# Design review: a minibinder against a plant U3 snoRNA-associated protein 6

The target was the U3 small nucleolar RNA-associated protein 6 N-terminal domain-containing protein from Mesangiospermae, a group of flowering plants. The sequence used may represent a single domain of it.

Target sequence: MADVVQYRLEKTLIELEDLERKGIFSRAELAEIVKKRRKFEYSLKRPSPLKQDYLTFIDYEKHLHQLRCLRARSIARELKESGTKKRLKKSVSDDAGILRILGIFRLAVMRFKGDIDLWFRYLEFCREHGHGRMKKV

The starting design was a 72-residue minibinder: QSIIEEALEALKQLVEQLGESPSEAQIKEAIKYIKPFMEDIDDDDEDVTEVLADLEERLEEMLKEVEEEDDQ

Computed backbone of the complex, before any changes:
């Protein structure tokens, strides 16, 4: 069986290439993202990962998602102001950050099932990002 | 498939965990969580609405049981 961590990282390459194509992240920034994600993924594969390992990974992905959104909005504004008809196309990368964070939360609560506060953190994230968008898919 | 479906499954498991180690404060917090969540979901999804109503009822039953432990 192929390494699960490496498989997951490879599946994100399409997302990352899309972000580079859109100009949201530079090649150097994407390399750092892959490096950080690899480090986090392997920390969760240790025999006894800590709850903090999951939370730190979640925090990283949250900040990355926020930065992605901020830069996407800035690029969209520049395209509109330039008078071009070109627009950022909706793509696999648009929701990838949220889905990734949900995946990490799932792993965390399955590992720490009795941690009720962790379940509430997970649910609050779902509520925060569940407004209408996913209902229409 | 959707964040709503994800949240429903997580909420079901939270209710199960609360049933194993009941805490009045956490049960009340869970009930308070459900109301805004129901408002965020369109009523045209009858299955989701029914599941949420069932979970709220189960939490209220748990709350009654914990409060009865305080009676003489």
């Amino acid at each position: 069986m192929a390494d699960v961590v490496q498989y997951r990282l490879e599946k994100t390459l399409i997302e990352l290439e899309d972000l580079e194509r859109k100009g949201i992240f530079s090649r150097a920034e994407l390399a750092e993202i892959v490096k950080k994600r690899r480090k986090f993924e392997y920390s969760l594969k240790r025999p006894s990962p800590l709850k903090q390992d999951y939370l730190t990974f979640i925090d990283y992905e949250k900040h990355l998602h926020q930065l992605r959104c901020l830069r996407a909005r800035s690029i969209a504004r520049e395209l509109k102001e330039s008078g071009t008809k070109k627009r950022l196309k909706k793509s696999v990368s648009d929701d990838a950050g949220i889905l990734r964070i949900l995946g990490i939360f799932r792993l965390a609560v399955m590992r720490f099932k009795g941690d009720i506060d962790l379940w509430f953190r997970y649910l609050e994230f779902c509520r925060e990002h569940g407004h209408g968008r996913m209902k229409k898919v | 498939q959707s964040i709503i479906e994800e949240a429903l499954e997580a909420l079901k498991q939270l209710v199960e965990q609360l049933g194993e180690s009941p805490s009045e404060a956490q049960i009340k917090e869970a009930i308070k969580y459900i109301k805004p969540f129901m408002e965020d979901i369109d009523d045209d999804d009858e299955d989701v609405t029914e599941v949420l109503a069932d979970l709220e009822e189960r939490l209220e039953e748990m709350l009654k049981e914990v409060e009865e432990e305080d009676d003489q």

The site lay toward the C-terminal end of the target sequence. Its helices presented a hydrophobic surface that included Leu102, Ile116, Trp119, Phe120, Tyr122, Leu123 and Cys126. Around these were charged and polar residues, among them Arg106, Asp117 and Arg127 in helices and Lys113, His131 and Arg133 in loops. The binder met this surface with its first two helices.

All structures and outcomes here are model predictions, and experiments might show something different. Each variant was made from, and compared with, the best design at that point, called the baseline.

## Polar residues around the hydrophobic surface

E6W replaced a glutamate in binder helix 1 that lay against the target's Leu102 and Tyr122, formed a salt bridge with Arg106 and hydrogen-bonded to Tyr122. Predicted binding was greatly reduced, and the starting design remained the baseline. The variant could not be placed on the target with confidence. Tryptophan has no negative charge to offer arginine and cannot accept a hydrogen bond as a carboxylate does, so the edit probably removed a polar anchor while adding bulk.

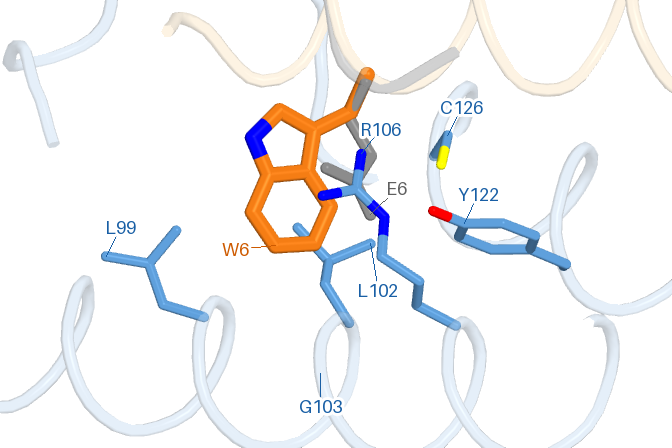
E6W near target Leu102, Arg106, Tyr122 and Cys126, with the old side chain in gray, the new one in orange and target residues in blue. Here and below, any dashes link polar atoms that lie close in one sampled model; a bond that most other predictions lack is treated as absent in the text.

In binder helix 2, E29G removed a side chain that rested on the target's Phe120. This variant was predicted to bind more weakly and was set aside. No reliable bound arrangement emerged. Glycine leaves nothing to cover the aromatic ring and tends to loosen helices, and either effect could have contributed.

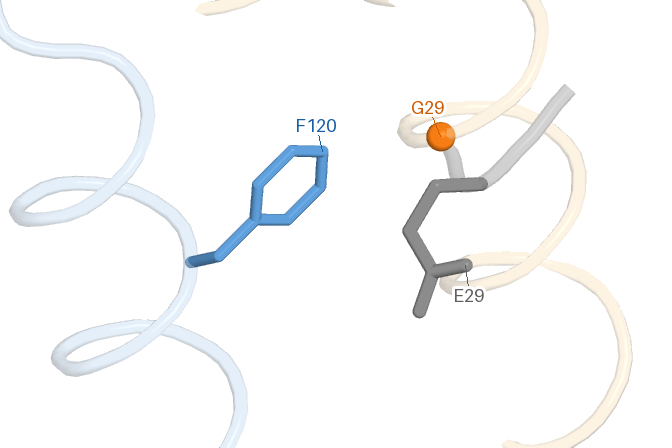
E29G beside target Phe120.

Q13G removed a helix 1 side chain that lay against the target's Trp119. The variant outperformed the baseline in silico and took its place. Gly13 only grazed Trp119, but the binder's Gln17, one turn along, now made contact with that ring. Taking away the glutamine may have let the helix settle more comfortably around the tryptophan, enough to offset the usual cost of a helical glycine.

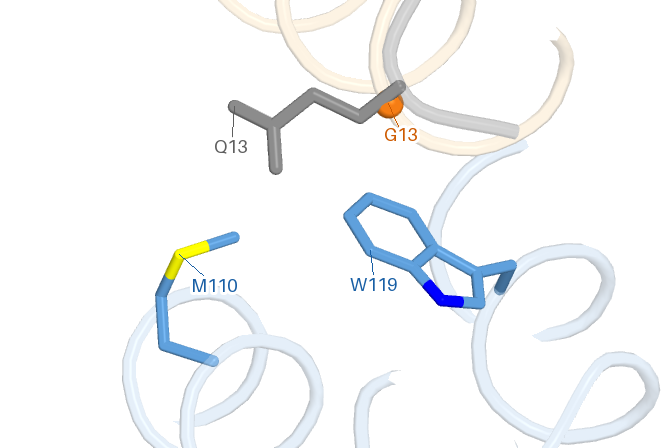
Q13G with target Met110 and Trp119.

## The start of helix 1

I4L changed the branching of a binder residue that had no consistent contact with the target. Predicted binding was essentially unchanged, so Ile4 stayed. The leucine brushed the target's Met134, while the binder's Tyr33 lost a hydrogen bond to the backbone of target Leu123. The two similarly sized hydrophobic side chains seemed interchangeable at this edge.

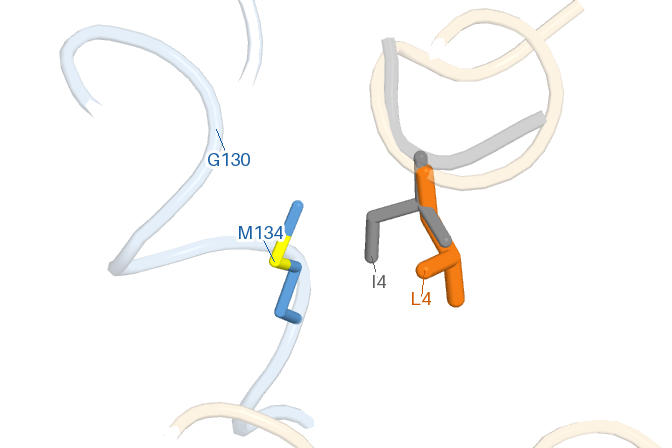
I4L near target Gly130 and Met134.

## The surface around target Phe120

A30W put a large ring system in place of a helix 2 methyl group that sat against the target's Phe120. The variant was predicted to bind far more weakly and was dropped. Its position on the target was too uncertain for contacts to be read. Where alanine already reaches the target there is usually little spare room, so tryptophan probably held the surfaces apart.

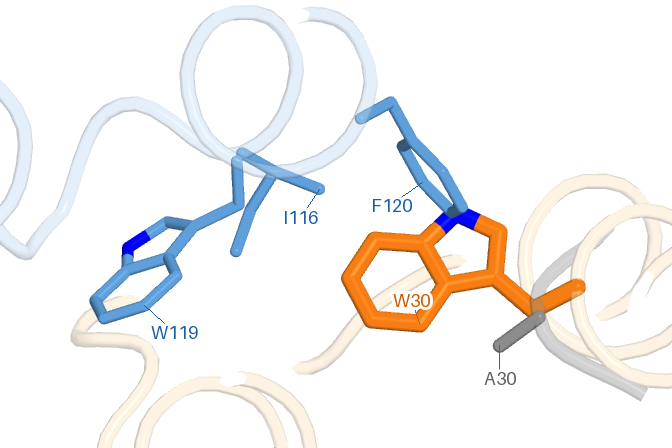
A30W laid onto the earlier design's pose, with target Ile116, Trp119 and Phe120.

E29D shortened the binder glutamate lying on target Phe120 by one methylene and kept its charge. It performed about as well as the baseline in silico and was not adopted. Asp29 still touched Phe120, although the binder's Asp40 lost a hydrogen bond to target His131. Together with E29G, this suggested that having a side chain against the ring mattered more than the length of the acid.

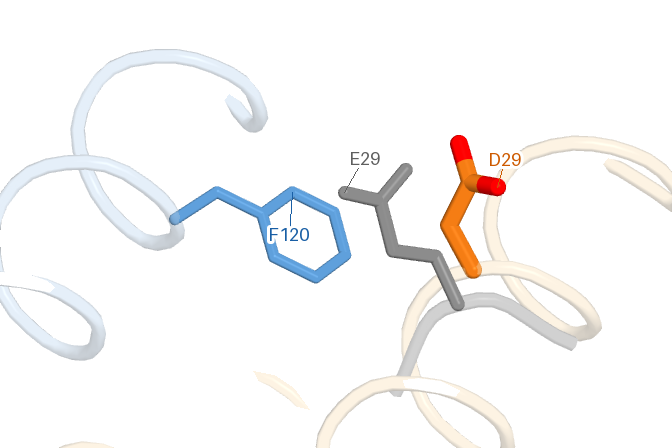
E29D beside target Phe120.

L14Y altered a helix 1 leucine nestled among the target's Ile116, Trp119, Phe120 and Leu123. Predicted binding fell sharply, and leucine was retained. The modelling gave no trustworthy complex. A rigid tyrosine ring probably did not match the space that leucine filled, and its hydroxyl would have faced largely nonpolar surroundings.

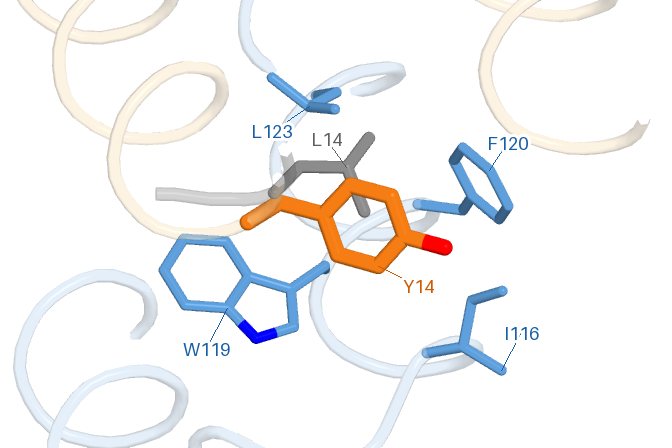
L14Y among target Ile116, Trp119, Phe120 and Leu123.

## The binder's N-terminus and helix 3

S2V replaced a serine near the binder's N-terminus that made only glancing contact with target Leu99. There was no appreciable change in predicted binding, and the baseline stood. Valine skimmed Leu99 just as lightly, so the added hydrophobic surface apparently found little to bury itself against.

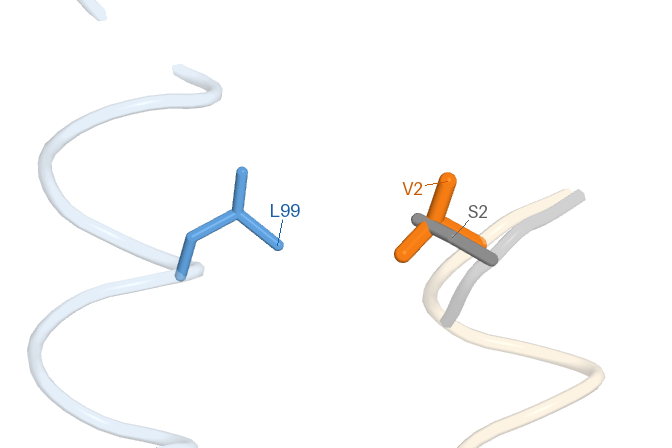
S2V near target Leu99.

T49L changed a threonine in binder helix 3 that had no persistent contact with the target. Predicted binding was improved, making Q13G+T49L the baseline. Leu49 also stayed clear of the target, and the hydrogen bond from binder Asp40 to target His131 disappeared, so the contacts did not explain the gain. Leucine favors helices more than threonine does and might have steadied the binder's own fold.

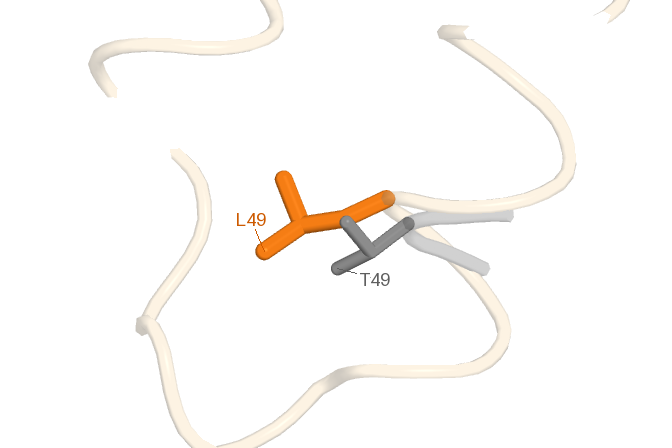
T49L, with no target residue close enough to be drawn.

## The middle of helix 1 and the loop before helix 3

L14F placed an aromatic ring without a hydroxyl where the binder's leucine met target Ile116, Trp119, Phe120 and Leu123. The variant underperformed by a wide margin in silico and was discarded. As with tyrosine, no dependable binding mode was found. The hydroxyl was therefore unlikely to be the whole problem in L14Y, and ring size or shape offered a common explanation.

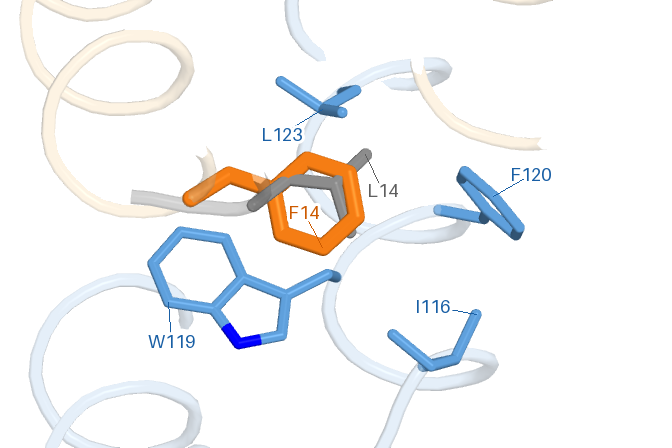
L14F among target Ile116, Trp119, Phe120 and Leu123.

D45A removed a charge from the binder's acidic loop, at a residue with no lasting target contact. Predicted binding stayed about level, and the edit was not carried forward. Ala45 did not engage the target either. Although the target's C-terminal stretch carries basic residues, this aspartate appeared to contribute little.

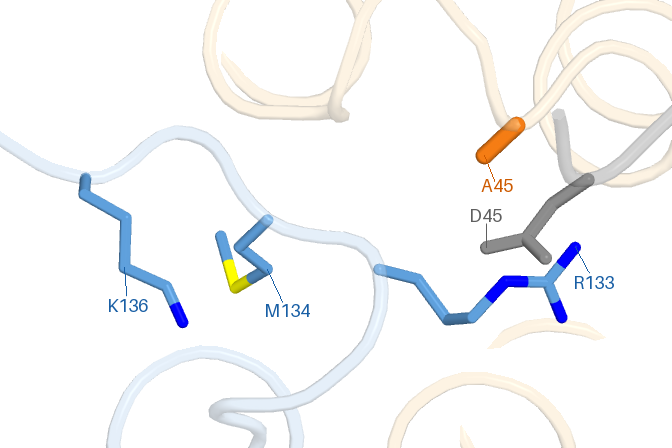
D45A with target Arg133, Met134 and Lys136.

## Along the contact face of helix 1

L11A trimmed a binder leucine that leaned on the target's Leu123. The variant was predicted to bind more weakly, so Leu11 was kept. Alanine scarcely reached Leu123, and neighboring contacts shifted. Binder Leu14 lost touch with target Ile116, and binder Phe37 picked up target Leu123. Binder Tyr33 gave up its hydrogen bond to the target's Leu123 backbone and its contact with Arg127, meeting Phe120 and Glu124 instead. The smaller side chain probably left a gap that this rearrangement filled imperfectly.

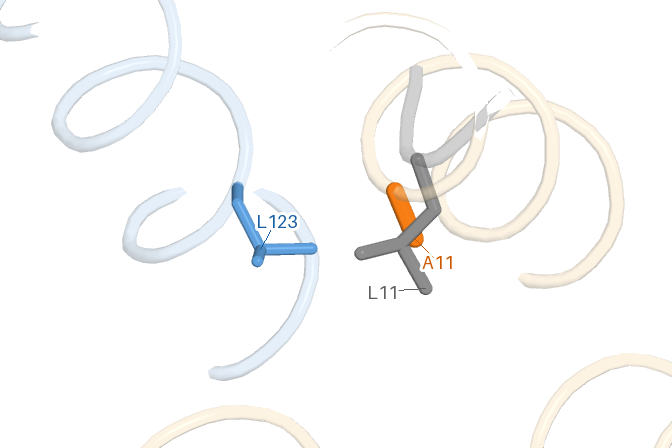
L11A beside target Leu123.

Q17K introduced a positive charge where the binder's glutamine touched target Lys113 and Trp119. Predicted binding was reduced, and the baseline held. Lys17 kept both contacts, while binder Tyr33 and Phe37 gained contacts with target Phe120 and Arg127, respectively. These changes did not account for the decline, but repulsion between the new lysine and target Lys113 was a plausible cause.

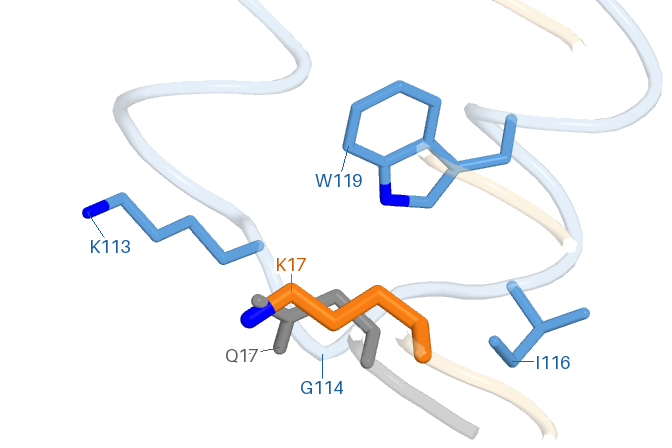
Q17K with target Lys113, Gly114, Ile116 and Trp119.

L14V put a shorter, beta-branched side chain in place of the binder leucine contacting target Ile116, Trp119, Phe120 and Leu123. Much weaker binding was predicted, and the edit was rejected. Valine retained Trp119 and Phe120 but no longer reached Ile116 or Leu123. Binder Gln17 now touched target Ile116 and hydrogen-bonded to the backbone of target Lys113. Farther away, binder Tyr33 met target Glu124, and binder Glu6 lost its packing against target Tyr122. With both larger and smaller replacements disfavored, position 14 appeared to depend on leucine's particular reach and shape.

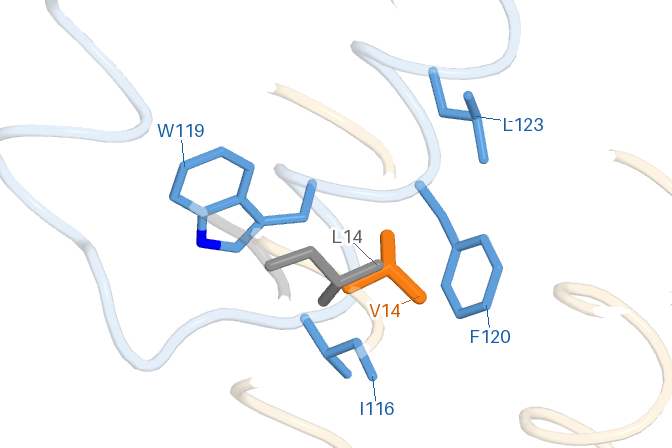
L14V among target Ile116, Trp119, Phe120 and Leu123.

I4K replaced the binder's Ile4, which in the current baseline rested against target Met134. This variant underperformed in silico and was not kept. Lysine made only faint contact with the target's Gly130 and Met134. Since leucine had been tolerated earlier, the position seemed to prefer a hydrophobic side chain to a charged one, as would suit a neighboring methionine.

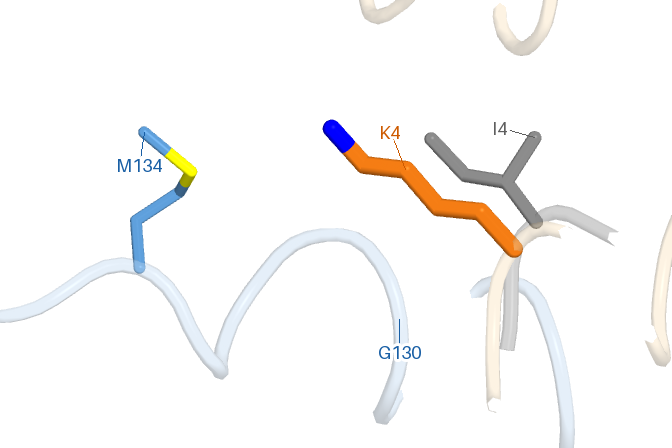
I4K near target Gly130 and Met134.

## Residues facing target Phe120 and Leu123

E29R reversed the charge of the helix 2 glutamate that lay on target Phe120. The variant was predicted to bind more tightly, and Q13G+E29R+T49L became the baseline. Arg29 preserved the Phe120 contact and added a salt bridge to target Asp117. Elsewhere, binder Asp40 formed a salt bridge with target Arg133. Arginine probably suited the position because it could cover the ring, as glutamate and aspartate had, while also complementing a nearby negative charge.

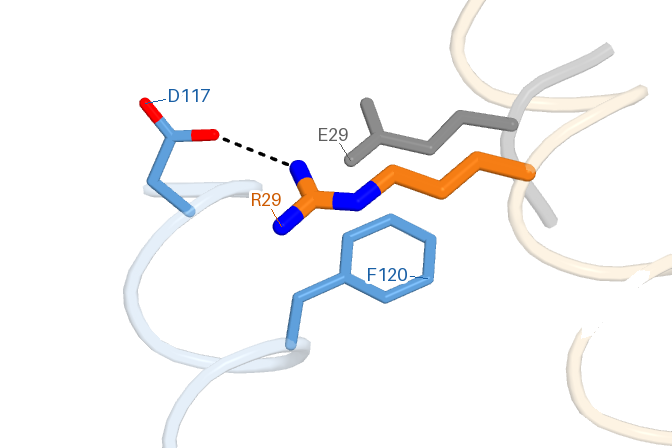
E29R with target Asp117 and Phe120.

L11I exchanged the binder leucine on target Leu123 for its isomer. Predicted binding was about the same, leaving the baseline in place. Ile11 maintained the Leu123 contact, which, set beside L11A, suggested that hydrophobic bulk mattered more here than branching. The salt bridge between binder Asp40 and target Arg133 was lost without evident cost, so it may have been a minor contributor.

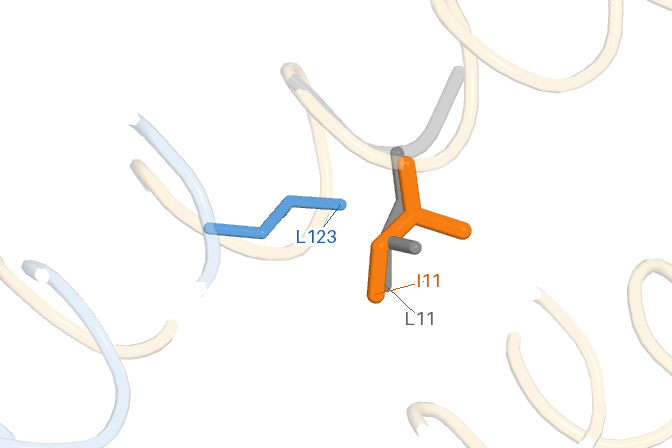
L11I beside target Leu123.

## The interface as a whole

The best design was Q13G+E29R+T49L. Its predicted binding was greatly improved over the start, and its interface was modelled with confidence.

Final sequence: QSIIEEALEALKGLVEQLGESPSEAQIKRAIKYIKPFMEDIDDDDEDVLEVLADLEERLEEMLKEVEEEDDQ

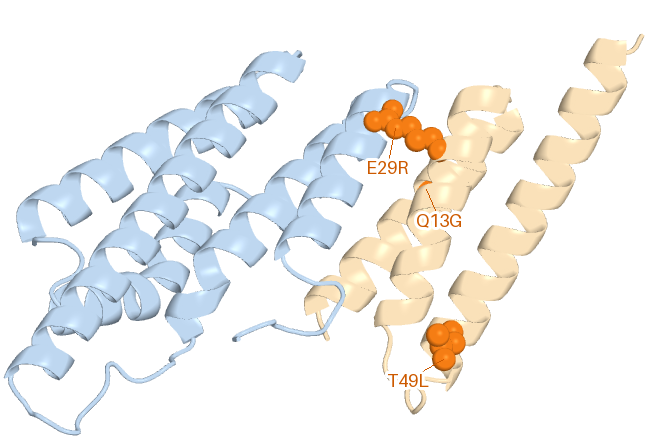
The final complex, with the target in pale blue, the binder in pale orange and the side chains that differ from the start as orange spheres.

Against this target, the predictions favored a closely fitted hydrophobic center. That meant leucine at binder position 14, against target Ile116, Trp119 and Phe120, and leucine or isoleucine at position 11, against target Leu123. Small residues were preferred at two places beside the target's aromatic rings: alanine over tryptophan at binder position 30, and glycine over glutamine at 13. At the edge, binder position 4 favored a hydrophobic side chain, and away from the interface leucine was preferred at 49.

Around the center, the predictions favored complementary charges, with binder Glu6 engaging target Arg106 and Tyr122, and binder Arg29 pairing with target Asp117 while covering Phe120. Neutral Gln17 suited the spot beside target Lys113. Binder Ile3, Ala7, Ala10, Leu18, Gln26, Tyr33, Phe37 and Asp40 completed the modelled interface, with Tyr33 hydrogen-bonding to the target's His131 and Leu123 backbone, but none of these was edited, so their preferences remained untested.

The changes to avoid in the binder, according to the predictions, were tryptophan at 6 or 30, an aromatic ring or valine at 14, alanine at 11, glycine at 29, and lysine at 4 or 17.